User: The target is the protein NrdI.

Target sequence: MHDDIKLVSGEEIVKPTGEVHVVYFSSISNNTHRFIQKLSVKNSRIPYELEEEINVDSDYVLITPTYSGGGEFTSGAVPKQVIKFLNKENNRNYCRGVIASGNTNFGNTFAMAGPILSKKLNVPLLYQFELLGTQNDVEKINEILKEFWGK

Starting minibinder sequence: QNENDFINERDVQEVFVAFIKKNKELLEKLKEALEKIKKADEKEKEKIAKRFLKEANKRVKSPSFKQVQELLIKLMVFTADSLLEIIAQQ

Here is the predicted structure of the unmutated complex.
Amino acid sequence: MHDDIKLVSGEEIVKPTGEVHVVYFSSISNNTHRFIQKLSVKNSRIPYELEEEINVDSDYVLITPTYSGGGEFTSGAVPKQVIKFLNKENNRNYCRGVIASGNTNFGNTFAMAGPILSKKLNVPLLYQFELLGTQNDVEKINEILKEFWGK
Amino acid sequence: QNENDFINERDVQEVFVAFIKKNKELLEKLKEALEKIKKADEKEKEKIAKRFLKEANKRVKSPSFKQVQELLIKLMVFTADSLLEIIAQQ
């Protein structure tokens, strides 16, 4: 678990400033959306519809689910909506870290979107949790975000 | 996939190899499977990929890894040469 948090190497970690802020994607199931609401932090939802877009203007941590196959080859691990959001340089320049969701396995968690995004954005993968998330996950993420923002 | 996208196919290939590389035995089995895929008939390529991923899934024991199996089959079948190149560079 802790080893997954420190996938970024060779670069100084850029800590966020300002208000604690989460940018997230959630499918039409709203599982991630409902989890984000429990955090009680400033949050911005990446639109499900590809013709819609959002822009960010402050430092944030990205929270995204891992998708199972069935889609396009490159989008199977990272949602298309997240890729579109990050294609805009201004949006990706404010990202300071990644949290990924996926189903846990006993003793191990692998959410492919998290490692891909952490490596490509050159930011830490801060946490990984089950798709639905538990109250313990809420508490851990709040602690991680508070520490990351230095509050 | 647009090659101008910030996240692309190479990123997926690299993370896949990096994950398997954590287990030396699995990495050697991946190399062997990819070499066989290069020489196999189309029907046999998918069978080889599925066999490797079934073994990897037992050792990884990750629902997230299991969820992306269809993607990983396609990655192995259609980009075996690229995956072998990435392995050789590491």
């Amino acid at each position: 678990m802790h080893d997954d948090i420190k996938l970024v190497s060779g670069e100084e970690i850029v800590k966020p400033t300002g208000e604690v802020h989460v940018v997230y994607f959630s499918s039409i199931s709203n599982n991630t959306h409902r989890f984000i609401q429990k955090l009680s932090v400033k949050n911005s939802r990446i639109p499900y519809e590809l013709e819609e877009e959002i822009n960010v203007d402050s430092d944030y941590v990205l929270i995204t689910p891992t998708y199972s196959g069935g889609g396009e080859f490159t989008s199977g691990a990272v949602p298309k909506q997240v890729i579109k959001f990050l294609n805009k340089e201004n949006n990706r320049n404010y990202c300071r870290g990644v949290i990924a969701s996926g189903n846990t396995n006993f003793g191990n968690t692998f959410a492919m979107a998290g490692p891909i995004l952490s490596k490509k954005l050159n930011v830490p993968l801060l946490y990984q949790f089950e798709l639905l998330g538990t109250q313990n996950d809420v508490e851990k993420i709040n602690e991680i975000l508070k520490e990351f923002w230095g509050k | 996939q647009n090659e101008n996208d910030f996240i692309n196919e190479r990123d997926v290939q690299e993370v896949f190899v990096a994950f398997i590389k954590k287990n030396k035995e699995l990495l050697e089995k991946l190399k062997e499977a990819l070499e066989k895929i290069k020489k196999a008939d189309e029907k046999e390529k998918e069978k080889i990929a599925k066999r490797f991923l079934k073994e990897a899934n037992k050792r990884v024991k990750s629902p997230s890894f299991k969820q992306v199996q269809e993607l990983l089959i396609k990655l192995m079948v259609f980009t075996a040469d690229s995956l072998l190149e990435i392995i050789a560079q590491q």

The structures and outcomes here are all predictions, with no experimental measurements behind them. What does the binder mutation S64A do?

Model: Binder Ser64, in helix 4, hydrogen-bonds to the backbone of target Phe110 and rests against Phe110 and Ala111. Alanine is predicted to weaken binding sharply. No reliable complex emerges, possibly because the serine hydroxyl helps anchor this helix.

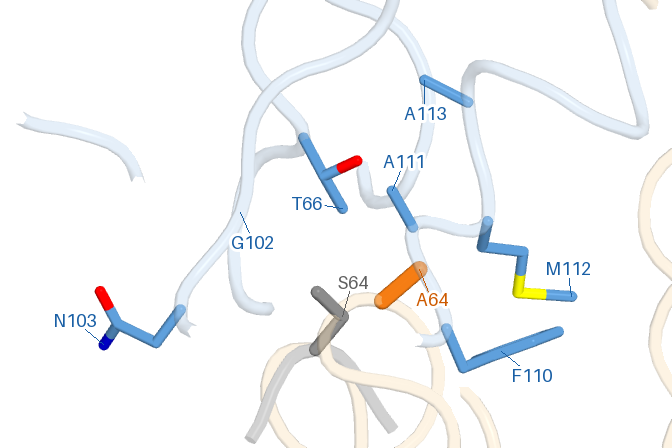
S64A is overlaid on the incumbent's pose near target Phe110 and Ala111, with the old side chain gray, the new one orange and target residues blue. Only one of the repeated predictions is pictured each time, with dashes for its possible hydrogen bonds; only those that persist from model to model count as bonds in the text.

User: What about E9D?

Model: Glu9, in helix 1, lies against target Phe73 and Thr74. The mutant ranks far worse than the incumbent, still the starting design, and cannot be placed with confidence. Aspartate keeps the charge, so its shorter reach is the likely problem.

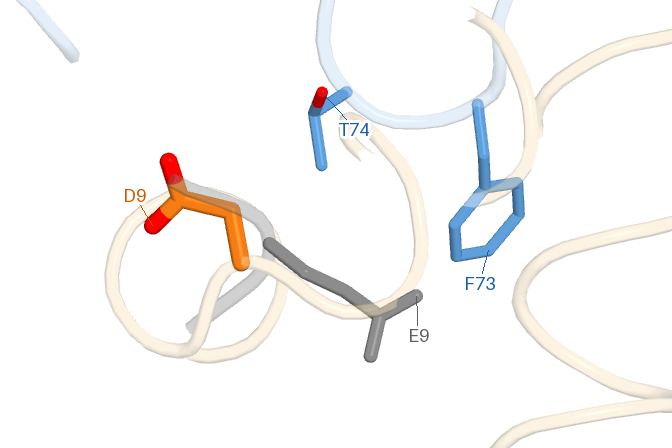
E9D is superimposed on the incumbent's pose beside target Phe73 and Thr74.

User: And D11L together with S64N?

Model: Asp11, in helix 1, forms a salt bridge with target Lys120, while Ser64 bonds to the target's Phe110 backbone. The pair is expected to reduce affinity greatly. The binding mode becomes uncertain, and either the lost charge or the larger side chain at 64 could be responsible.

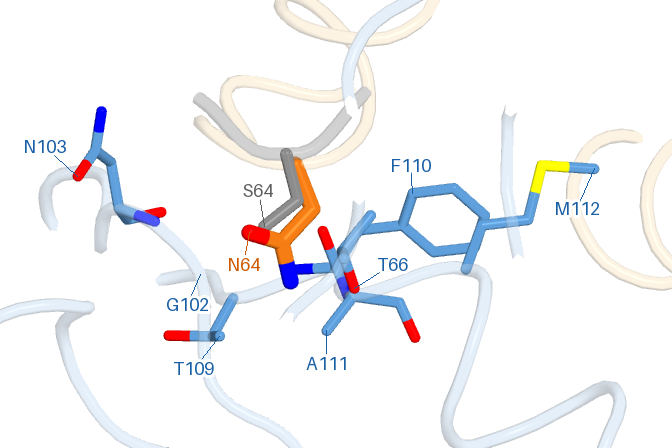
S64N is overlaid on the incumbent's pose near target Phe110 and Ala111.

User: How does F6H fare?

Model: Phe6, in the binder's opening loop, nestles among target Leu86, Arg92, Lys120 and Leu121, and its backbone hydrogen-bonds to Asn87 and Lys120. This mutant is expected to be a much weaker binder. It has no dependable pose, and the smaller, more polar histidine probably suits this largely nonpolar pocket poorly.

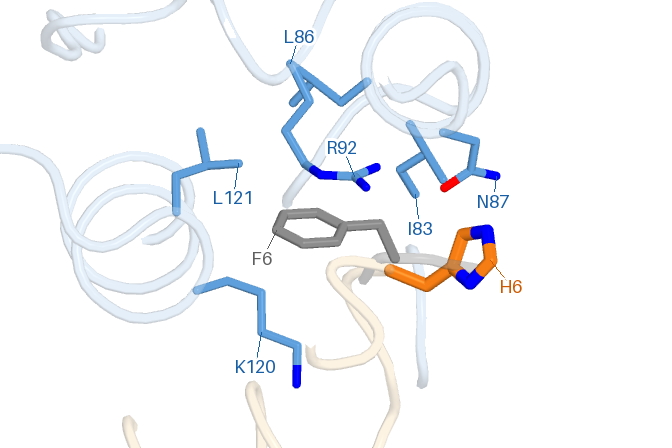
F6H is shown among target Leu86, Arg92, Lys120 and Leu121.

User: What happens with D5E?

Model: Asp5, in the same loop, touches target Ile83 and hydrogen-bonds to Asn87. Glutamate ranks worse. It rests on target Asn87 without the hydrogen bond or the Ile83 contact, suggesting that the extra methylene pushes the carboxylate out of position.

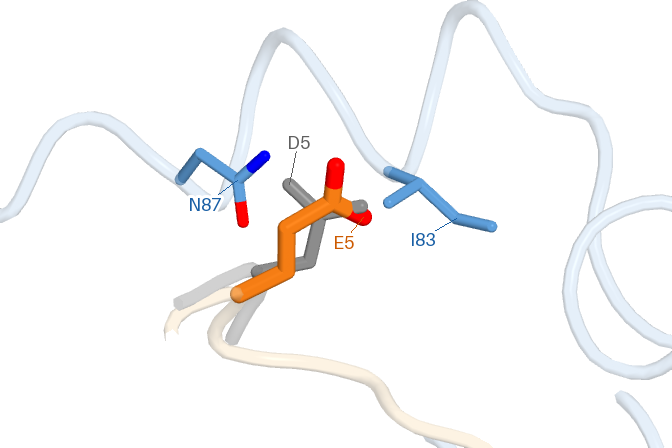
D5E appears beside target Ile83 and Asn87.

User: What about F6E with T79F?

Model: Phe6 occupies the pocket by target Leu86 and Leu121, and Thr79, in helix 4, touches target Phe73. Together the mutations are predicted to weaken binding severely, leaving no trustworthy pose. Burying a charge among leucines is plausibly costly, but this mutant cannot separate the two effects.

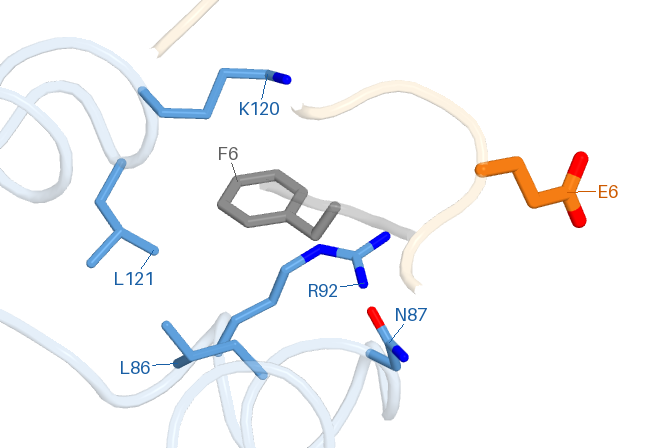
F6E is superimposed on the incumbent's pose near target Leu86, Arg92 and Leu121.

User: And F6R?

Model: This replaces the same ring, which contacts target Arg92 and Lys120 as well as the leucines. Arginine ranks far worse. The complex is unresolved, but charge repulsion may contribute, and all three replacements are consistent with a need for hydrophobic bulk here.

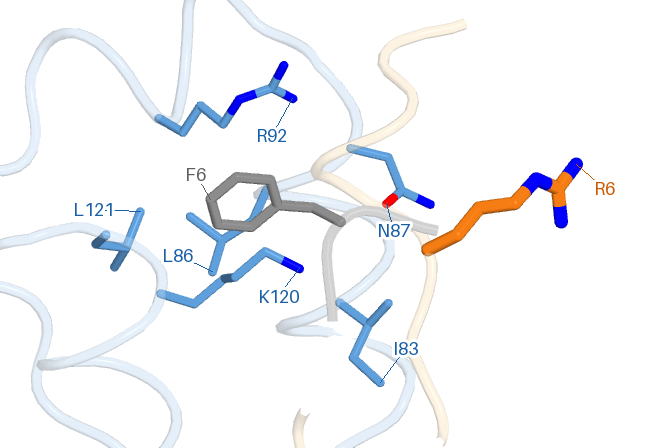
F6R is overlaid on the incumbent's pose among target Leu86, Arg92, Lys120 and Leu121.

User: What does V68S do?

Model: Binder Val68, in helix 4, only grazes target Tyr67, Ser68 and Gly76. Serine is expected to enhance affinity, and this mutant becomes the incumbent. The new side chain touches target Met112 and hydrogen-bonds to its backbone. The binder also shifts, bringing its Phe19 against target Met112 and Pro115, so both the bond and the repacking may help.

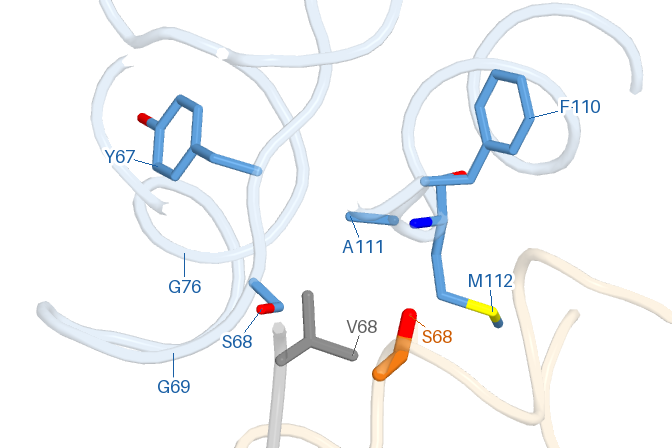
Binder mutation V68S is shown with target Tyr67, Ser68, Gly76 and Met112.

User: How about E9D with F16E?

Model: Glu9 now leans on target Phe73, while Phe16, also in helix 1, has no lasting target contact. Against the new incumbent, the pair ranks far worse and yields no convincing complex. E9D was damaging alone and may suffice to explain this, leaving the effect of F16E unknown.

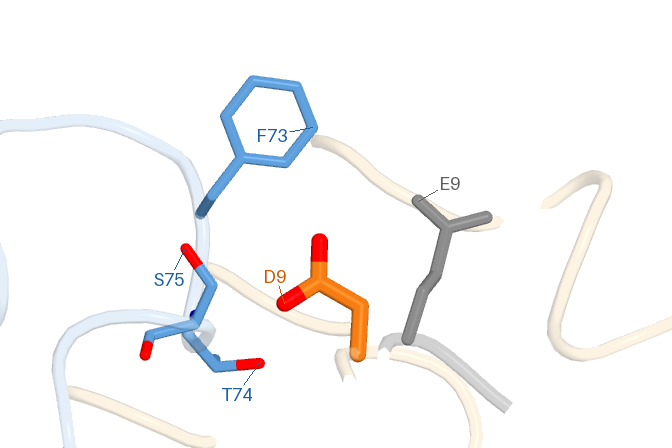
E9D appears near target Phe73, Thr74 and Ser75.

User: What happens with A18D?

Model: Ala18, in helix 1, makes no consistent contact with the target. The mutation is predicted to strengthen binding and joins V68S in the incumbent. Asp18 forms a salt bridge with target Lys119, probably reinforcing the attraction that binder Glu14 already supplies.

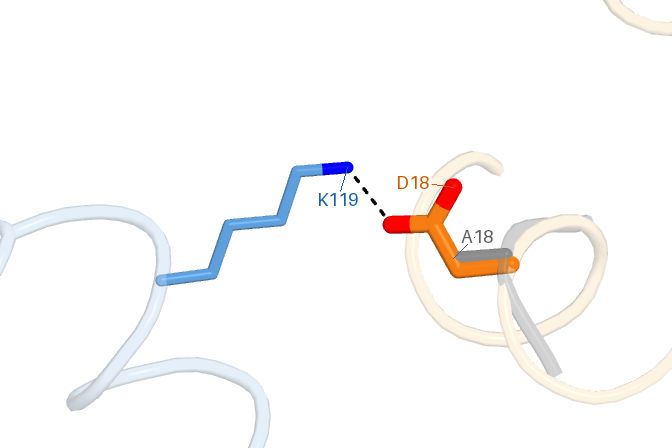
A18D is shown beside target Lys119.

User: And N8T with Q67G?

Model: Asn8, in the opening loop, brushes target Thr74 and Lys120. Gln67, in helix 4, skims target Thr104 and the loop from Asn108 to Ala111. This mutant is expected to be a stronger binder, so both mutations are kept. Neither new residue makes much contact, although binder Gln1 regains a hydrogen bond to target Thr74 and binder Pro63 meets target Phe110. The contacts do not clearly explain the gain, and neither mutation can be credited alone.

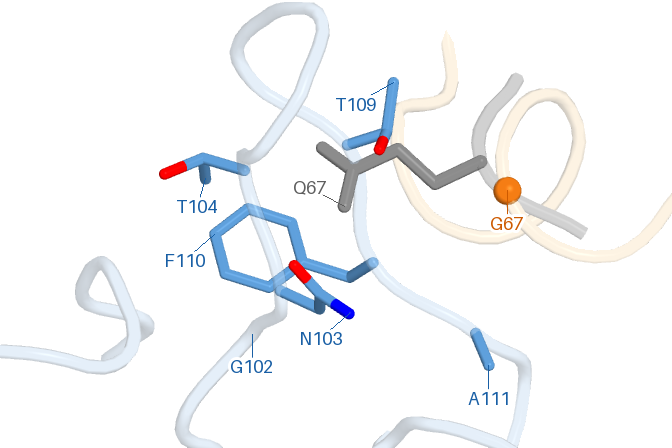
Q67G appears near target Thr104, Thr109, Phe110 and Ala111.

User: What about D18R?

Model: Asp18 pairs with target Lys119. Arginine is expected to reduce affinity, so aspartate stays. Arg18 reaches target Leu7 and Lys119, but it puts like charges close together, which likely outweighs the added packing.

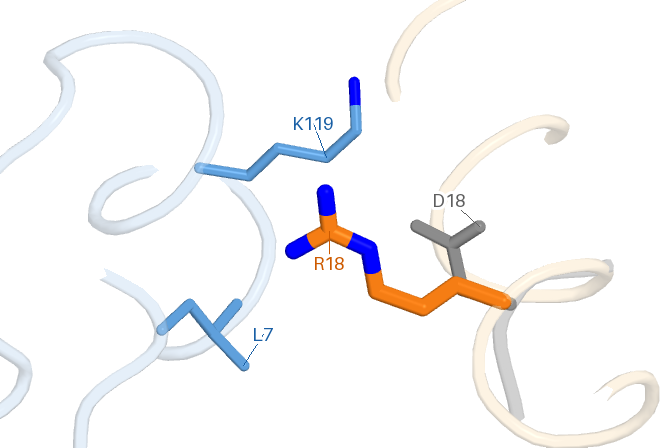
D18R is shown with target Leu7 and Lys119.

User: How does T79M fare?

Model: Thr79 sits against target Phe73. With methionine there, the design ranks far worse. No credible pose remains to show why, though a longer side chain may crowd the helix's fit around that ring.

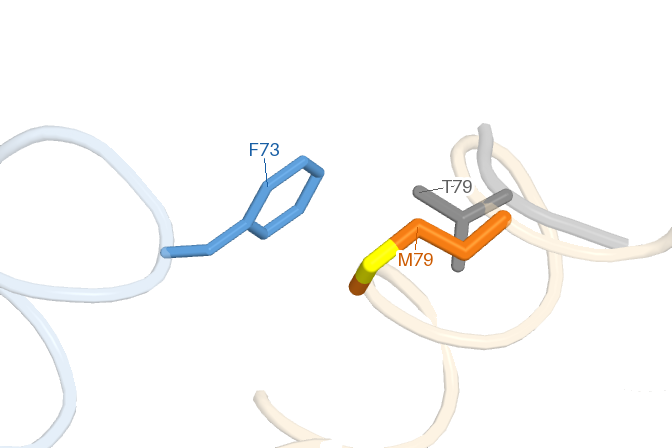
T79M is superimposed on the incumbent's pose beside target Phe73.

User: What does S68Y do?

Model: Binder Ser68 touches target Met112 and bonds to its backbone. Tyrosine is predicted to weaken binding. It lies against target Tyr67, Ser68 and Gly76 and hydrogen-bonds to the backbone of the target's Ser68. Like valine, it misses Met112, which suggests that this particular partner matters more than added bulk.

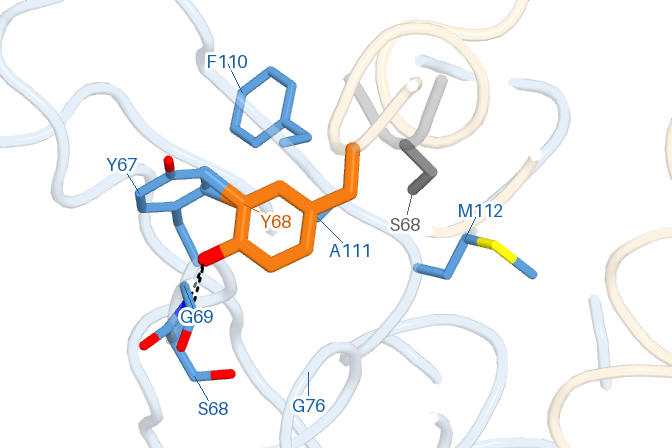
Binder mutation S68Y appears among target Tyr67, Ser68, Gly76 and Met112.

User: And S64M?

Model: In the incumbent's current pose, Ser64 hydrogen-bonds to target Asp4 and the Ala111 backbone, and touches Pro115. The mutant ranks worse. Met64 settles against target Ala111 and Met112 but makes none of those bonds. As with alanine and asparagine, losing a compact hydroxyl side chain is a plausible cost.

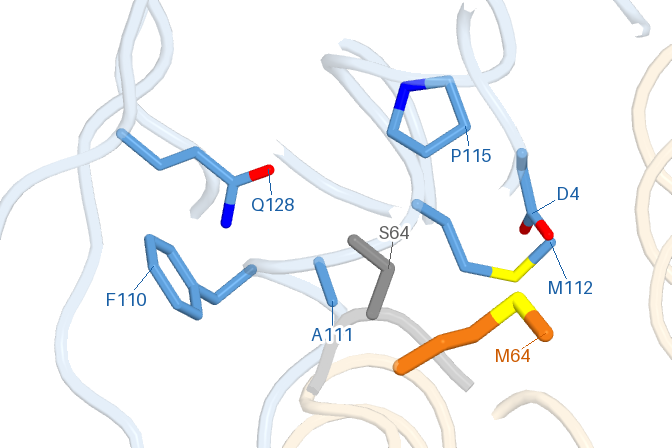
S64M is shown with target Asp4, Ala111, Met112 and Pro115.

User: Which design is best overall, and what does this target want from a binder?

Model: The best design carries N8T, A18D, Q67G and V68S. It ranks far better than the start, and its interface is predicted with confidence.

Final sequence: QNENDFITERDVQEVFVDFIKKNKELLEKLKEALEKIKKADEKEKEKIAKRFLKEANKRVKSPSFKGSQELLIKLMVFTADSLLEIIAQQ

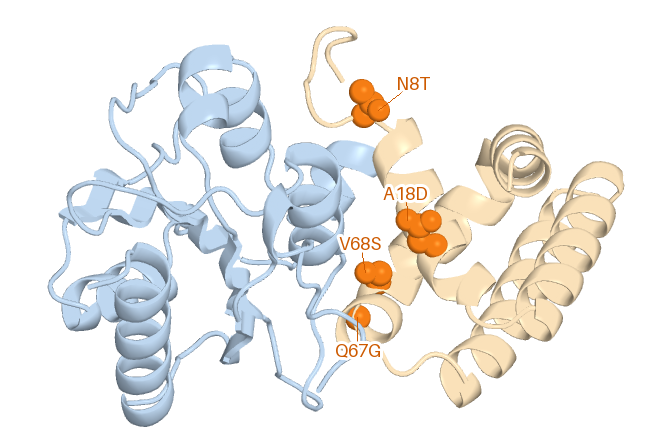
The whole final complex shows the target in pale blue and the binder in pale orange, with side chains that differ from the start as orange spheres.

The predictions favor a hydrophobic anchor in the binder's opening loop, with Phe6 by target Leu86 and Leu121, and Ile7 against target Ile83, Ile116 and Leu117. Next to them, the short Asp5 suits a hydrogen bond to target Asn87.

Along helix 1, they favor acids facing lysines: Asp11 for target Lys120, and Glu14 and Asp18 for target Lys119. Binder Val12, Val15 and Phe19 cover the nonpolar patch around target Met112, Pro115 and Ile116.

In helix 4, small hydroxyl side chains are preferred at 64 and 68, where they reach the target backbone at Ala111 and Met112. Binder Leu71, Lys74, Leu75, Phe78 and Thr79 join Glu9 around target Phe73.

The predictions argue against polar or charged residues at binder position 6, a positive charge at 18, lengthening Asp5, shortening Glu9, and larger side chains at 64, 68 or 79.